Designing a minibinder for a FixH family protein

The starting design is a helical minibinder of 67 residues, set against the strands and loops of a FixH family protein from Streptomycetaceae.

Target: MQLKLPYDTGGKEPGAKGTATLTVNPATTGGNQLTLVVAAADGKPVDVPETQLSFTLPDRDLGPLPVKLTKSGTGAWSGTAQLPLAGDWVAAVVVRSSDIDQDTETKQLTIG

Starting design: MNENQRRIQERLYQDEKKRLQRLIRYFKEKIRRSRDGEELRFYKERLEKTEKALERLERKIERFRQQ

Predicted complex (target, then binder):
């Protein structure tokens, strides 16, 4: 499962605006492998000072469950999450492009 | 966007607003306590950028609520 989250921190630096792409595998209950790639407006991966990822299952009042992200390459982070219940989850992604400028975006995902 | 996702996004916007307000207070305090002109200039620049970020966020929140 892949989620694309357009973001704009309002900053002027490289990586202030672009797309965060979250890959969730296998996108089922239990353990999931996560990759987050931040790409600038030109489509090239870009390093930013910080990214954050969490999951909430609002129908069950579960979360936010934060994900420990580890840098895995240029503009890339990886981690794991235990998603214990099926349902309509909300992923929240924070991209911080400077010491001040950041943006928070959300996407729904269904875990079966 | 469903109601649950909207509620979570609204909460995240309010959290970001609080973060920016804390930074504004921090930079105002650093300006007040500054003992040299270079330090003063640096924190005044940071304050101005943070205030503009808050204004941008408030417009973003307004647009979000009109949808």
């Amino acid at each position: 499962m892949q989620l694309k989250l357009p973001y704009d921190t309002g900053g002027k630096e490289p990586g202030a605006k672009g797309t965060a792409t979250l890959t969730v595998n296998p996108a089922t209950t239990g353990g999931n492998q996560l990759t987050l790639v931040v790409a600038a407006a030109d489509g090239k991966p870009v390093d930013v000072p910080e990214t954050q990822l969490s999951f909430t299952l609002p129908d069950r009042d579960l979360g936010p469950l934060p994900v420990k992200l580890t840098k895995s390459g240029t503009g890339a982070w990886s981690g794991t999450a235990q998603l214990p219940l099926a349902g309509d989850w909300v992923a929240a992604v924070v991209v911080r492009s400077s010491d001040i400028d950041q943006d928070t975006e959300t996407k729904q995902l269904t875990i079966g | 966007m469903n109601e649950n996702q909207r509620r979570i996004q609204e909460r995240l916007y309010q959290d970001e607003k609080k973060r920016l307000q804390r930074l504004i207070r921090y930079f105002k305090e650093k300006i007040r306590r500054s003992r040299d002109g270079e330090e003063l200039r640096f924190y005044k620049e940071r304050l101005e950028k943070t205030e503009k970020a808050l204004e941008r966020l408030e417009r973003k929140i307004e647009r979000f609520r009109q949808q």

The binder's first helix runs along the target strand from Q102 to Q108, with its early turns also reaching target P58, D59 and V90. The second helix meets the target loops around G10 and I100, along with the acidic D99, D103 and E105. All structures here are computed rather than measured, and each outcome rests on how a structure prediction model rates the interface.

1. The swap Y13→W enlarges a ring on the first helix that has no steady contact with the target. Does it hurt binding? Prediction: No, it helps. W13 hydrogen-bonds to target D103 and the backbone of T104, and binder Q9 settles against target T106, although binder K60 loses its salt bridge to target E105. The larger ring, with its NH donor, probably reaches the strand in a way tyrosine cannot. This variant becomes the working design.

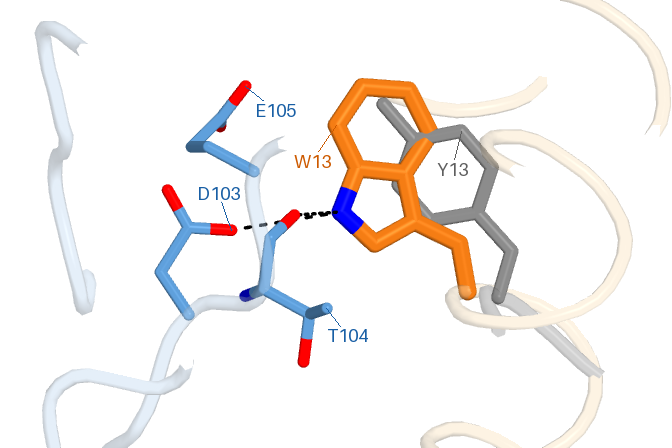
Y13→W beside target D103, T104 and E105, with the old side chain in gray, the new one in orange and target residues in blue. Here and below, any dashes link polar atoms that lie close in one sampled model; some don't hold up in repeat predictions, and the text doesn't count them.

2. This trial combines N4→H, Q5→S, R19→K and K60→Q. Binder N4 touches target P58 and D59, while Q5 hydrogen-bonds to target T106 and lies against V90 and K107. Binder R19 meets target I100 and Q102, and K60 bonds to target D8 and D103. Is the variant a stronger or weaker binder than the working design? Prediction: Much weaker. H4 keeps its contacts, but S5 only grazes the target, K19 loses its hold, and Q60 retains just a hydrogen bond to target D103, which W13 no longer bonds to. The lost polar contacts probably add up, though no single swap can be blamed.

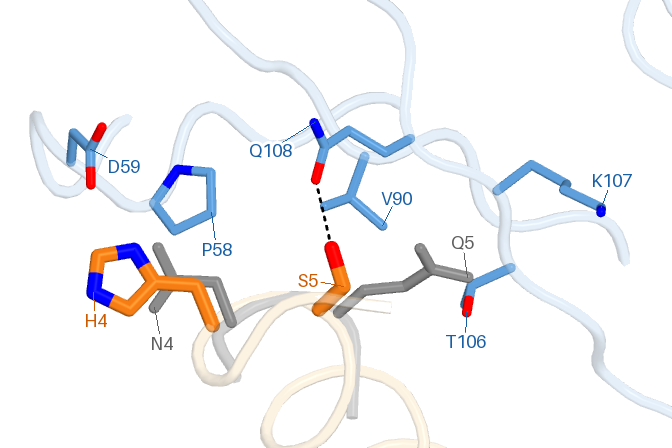
Q5→S and N4→H with target P58, D59, V90 and T106 to Q108.

3. A53→L enlarges a second-helix residue that only brushes target I100 and D101. Is this variant a stronger binder? Prediction: No, it binds about as well. L53 reaches target G10, and binder F27 comes to rest on target I100. This extra contact seems to add little, and the working design keeps A53.

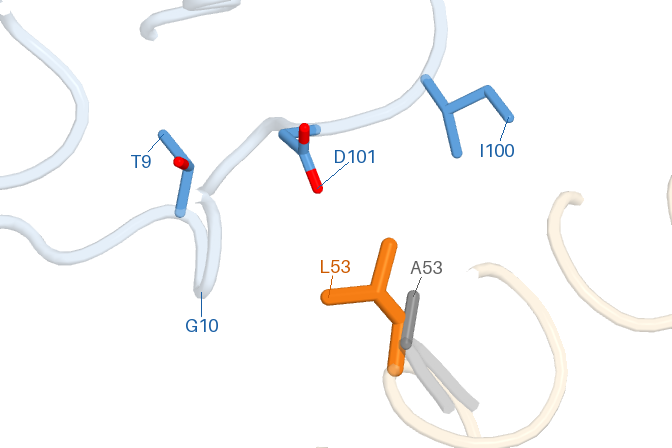
A53→L among target T9, G10, I100 and D101.

4. L12→F puts a ring where a first-helix leucine leans on target T104. What happens to binding? Prediction: It likely stays put. F12 still touches T104 and extends to target A92, which suggests room for a larger hydrophobic group but little reward for it. L12 stays.

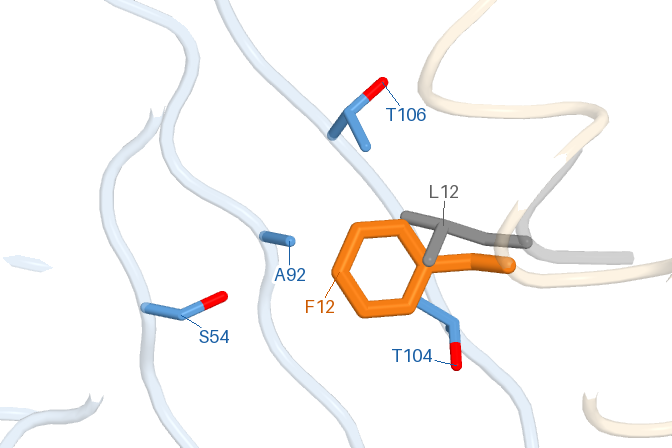
L12→F with target S54, A92, T104 and T106.

5. Q9→A trims a first-helix glutamine that hydrogen-bonds to the target backbone at T104 and T106, and to the T106 side chain. Does it hurt binding? Prediction: Yes, badly. A9 hardly reaches T106, and binder Q5, I8 and W13 also lose contacts. The glutamine amide, which can both donate and accept hydrogen bonds, probably holds the helix in register with the strand. Q9 stays.

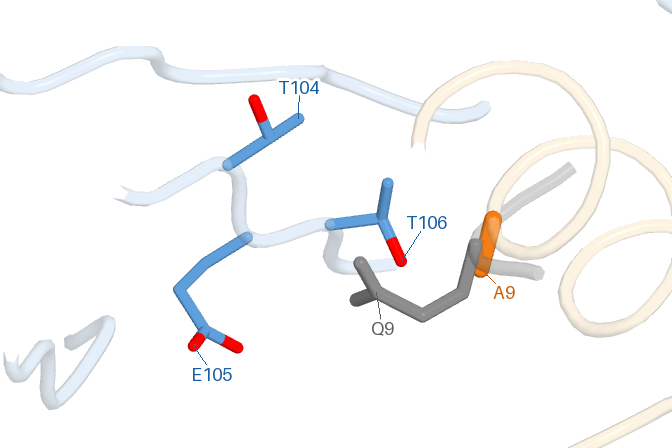
Q9→A facing target T104, E105 and T106.

6. Q5→M replaces a first-helix amide that lies against target V90, T106 and K107 and hydrogen-bonds to the backbone and side chain of T106. Is the variant stronger or weaker than the working design? Prediction: Far weaker. M5 covers the same residues, plus target Q108, but forms no hydrogen bonds. Filling the space is apparently not enough here, so the working design keeps Q5.

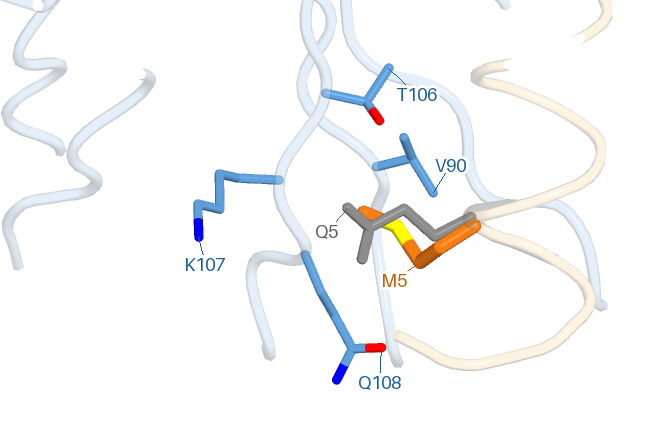
Q5→M against target V90, T106, K107 and Q108.

7. L12→P places proline within the first helix, where leucine touches target T104. Is this variant a stronger binder? Prediction: No, it is a much weaker one. The binder cannot be placed on the target with any confidence, so there are no new contacts to interpret. Proline lacks the backbone NH that a helix relies on, and probably distorts the stretch carrying Q9 and W13. The swap is dropped.

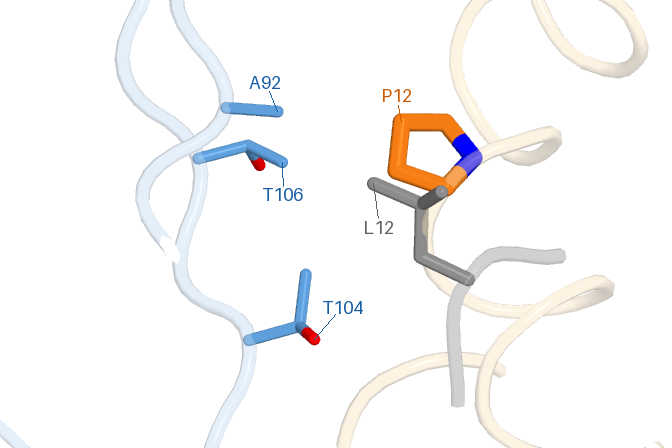
L12→P near target A92, T104 and T106.

8. N2→H changes a residue in the binder's opening loop that hydrogen-bonds to target Q108. What happens to binding? Prediction: It likely holds steady. H2 only skims Q108, while binder Q5 trades its bond to the target T106 side chain for one to the Q108 backbone. Either the loop contact matters little or this shift makes up for it. N2 stays.

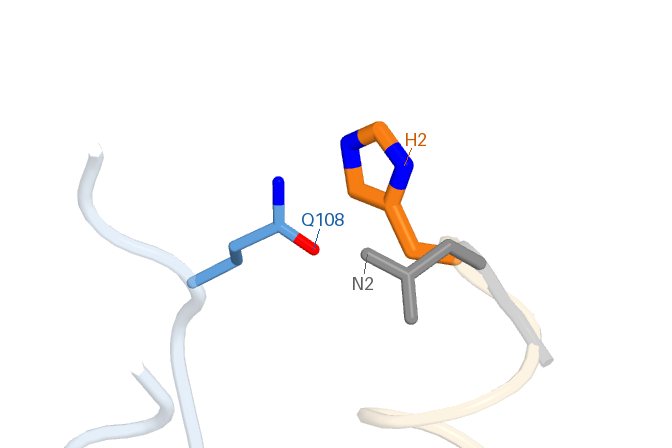
N2→H beside target Q108.

9. This trial joins D15→M, E16→R and L23→M on the first helix with R56→H on the second. Binder D15 and L23 have no lasting target contact, E16 hydrogen-bonds to target Q102, and R56 rests on target G10. Do the swaps hurt binding? Prediction: No, they help. H56 lies along target D8, T9 and G10, bonding to the backbone of D8 and G10. R16 touches target Q102 and takes over from binder R19 in bonding to the target I100 backbone. M23 reaches I100, while M15 stays out of contact. Binder Q5 gains a bond to the target Q108 backbone, and K60 regains its salt bridge to target E105. A closer fit to both loops may explain the gain, though no swap is isolated. All four enter the working design.

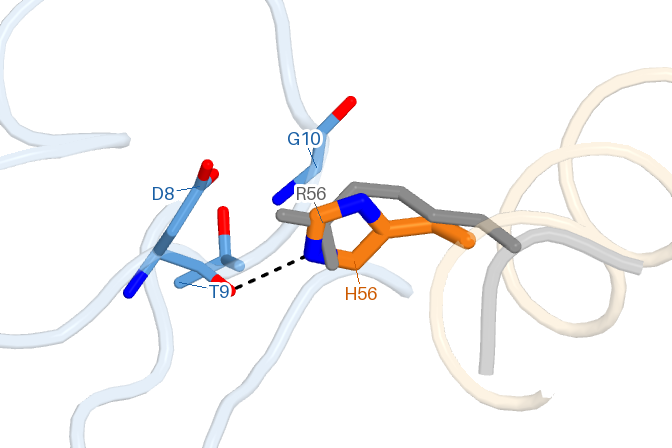
R56→H with target D8, T9 and G10.

10. L20→A shrinks a first-helix residue that makes only glancing contact with target I100. Is the variant stronger or weaker than the working design? Prediction: Weaker. A20 has no steady target contact, but so small a loss hardly explains the result. Leucine may instead support the binder's own fold. L20 stays.

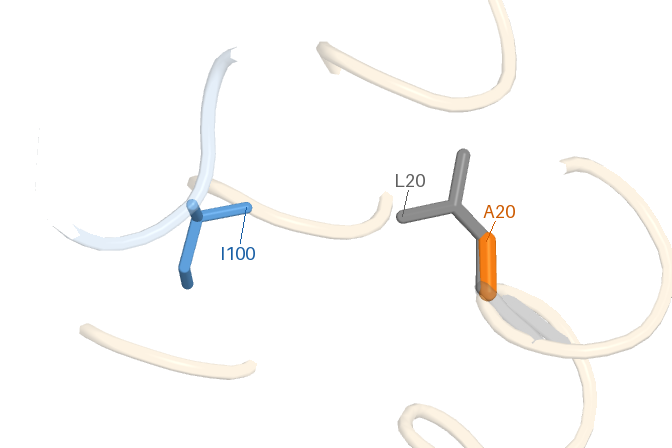
L20→A near target I100.

11. N4→G removes a side chain at the start of the first helix that touches target P58 and hydrogen-bonds to D59. Is this variant a stronger binder? Prediction: No, it binds about as well. G4 merely brushes target P58 and V90, so the bond to D59 appears dispensable. The working design keeps N4.

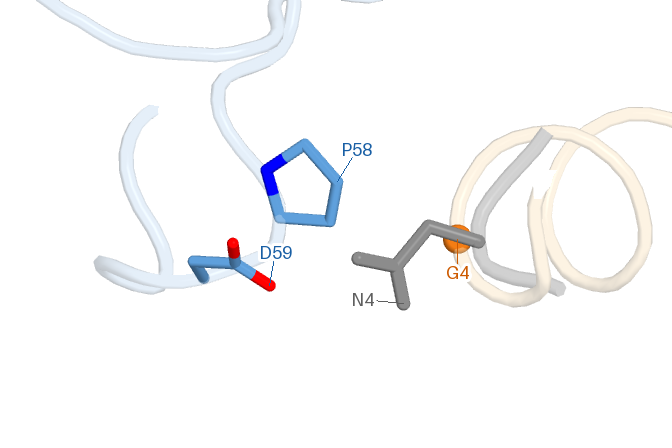
N4→G beside target P58 and D59.

12. This trial combines N4→G, W13→Y, T50→A and H56→R. Binder N4 meets target P58 and D59, W13 bonds to target D103 and T104, T50 grazes target I100, and H56 lines target D8 to G10. What happens to binding? Prediction: It likely drops sharply. G4 and A50 make only faint contact, and Y13 loses hold of the strand. R56 forms a salt bridge with target D8 but gives up T9 and the bond to G10. Binder Q5 and K60 also lose bonds to the target backbone. Since N4→G alone is tolerated, the reversions at 13 and 56 are plausible causes, though this trial cannot separate the swaps. None is kept.

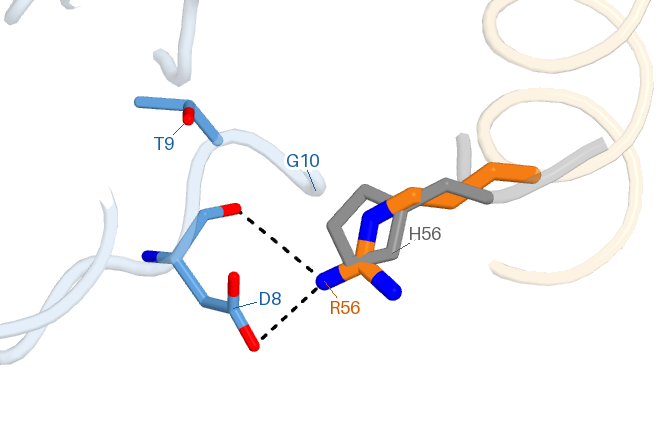
H56→R with target D8, T9 and G10.

13. Here I8→D, L12→I, R16→H and T50→W come together. Binder I8 nestles among target T56, P58 and V90, L12 touches target T104, R16 meets target I100 and Q102, and T50 skims I100. Do the swaps hurt binding? Prediction: Yes, they do. I12, H16 and W50 touch target T104, Q102 and I100 respectively, but H16 lacks arginine's backbone bond, and the binder's new D8 scarcely reaches target V90. Binder N2 and N4 lose their contacts as Q5 engages target Q108 more closely. A charge facing a largely nonpolar patch may unsettle this end of the helix, although the other swaps could contribute. The working design is unchanged.

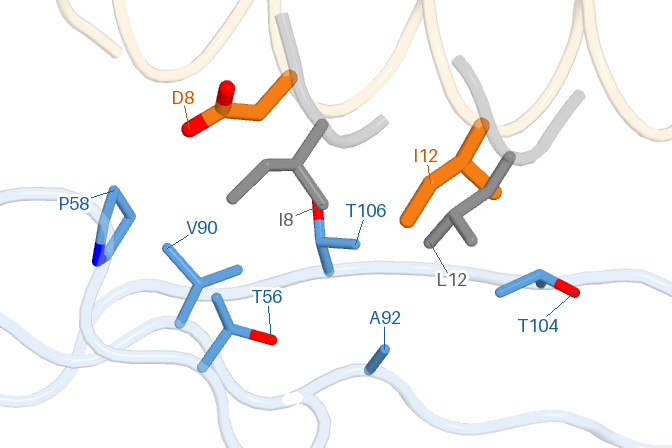
I8→D and L12→I with target T56, P58, V90, A92, T104 and T106.

14. R46→K alters a second-helix residue that forms a salt bridge with target D99 and leans on I100. Is the variant stronger or weaker than the working design? Prediction: Neither, it is about on par. K46 keeps the salt bridge and loses the I100 contact, which suggests that either positive side chain can serve. R46 stays.

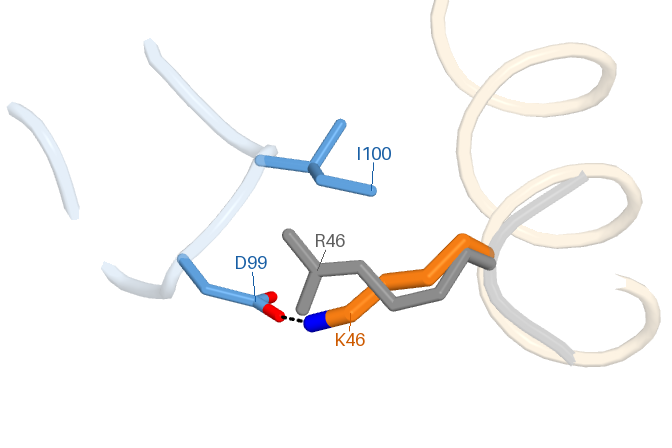
R46→K beside target D99 and I100.

15. T50→A, now on its own, shortens a second-helix residue in light contact with target I100. Is this variant a stronger binder? Prediction: No, it binds about as well. A50 still grazes I100, binder F27 gains contact there, and binder H56 loses touch with target T9. Threonine seems to contribute little, which points further toward positions 13 and 56 in trial 12. The swap is not kept.

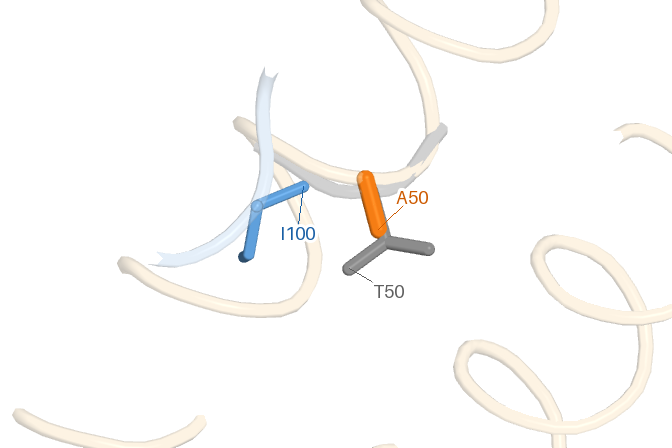
T50→A near target I100.

16. Q5→H replaces the glutamine that lies against target V90, T106 and K107 and bonds to the backbone of T106 and Q108. What happens to binding? Prediction: It likely stays about the same. H5 rests on the same surface and hydrogen-bonds to both the backbone and side chain of T106. Histidine keeps the T106 backbone bond that serine and methionine lose, which probably explains why it is tolerated. Q5 stays.

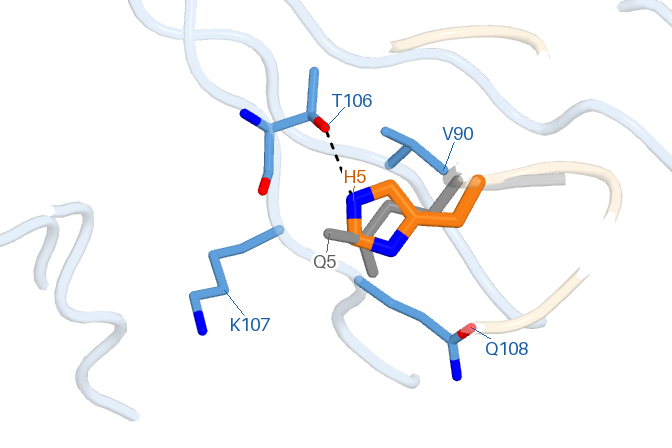
Q5→H against target V90, T106, K107 and Q108.

The best design overall comes from trial 9 and carries Y13→W, D15→M, E16→R, L23→M and R56→H. It is predicted to bind far better than the starting design, and its interface is modelled with confidence.

Final design: MNENQRRIQERLWQMRKKRLQRMIRYFKEKIRRSRDGEELRFYKERLEKTEKALEHLERKIERFRQQ

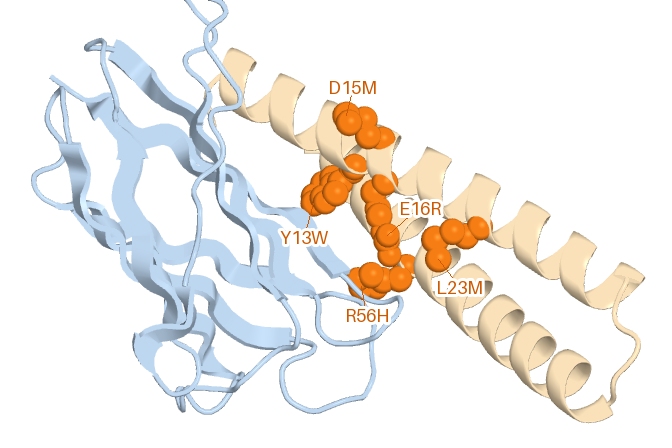
The whole final complex, with the target in pale blue, the binder in pale orange and side chains that differ from the start as orange spheres.

Above all, the predictions favor a helix whose side chains hydrogen-bond to the target backbone from T104 to Q108. That means glutamine at binder position 9, glutamine or histidine at 5, and tryptophan rather than tyrosine at 13. Hydrophobic residues sit alongside them, with leucine or phenylalanine at 12 and, on less direct evidence, isoleucine at 8.

Around the target loops, the predictions favor binder R16, M23 and H56, though their gain is seen only as a group with M15. Positive side chains complement the target's acids, with arginine or lysine at binder position 46 facing D99 and lysine at 60 facing D103 and E105. Binder K52 sits near the like-charged target K12, a possible repulsion that remains untested. Binder positions 2, 4, 50 and 53 tolerate the single swaps tried.

The predictions argue against losing the hydrogen bonds at binder positions 5 and 9, putting proline at 12, shrinking L20 to alanine and, more tentatively, placing an acid at 8.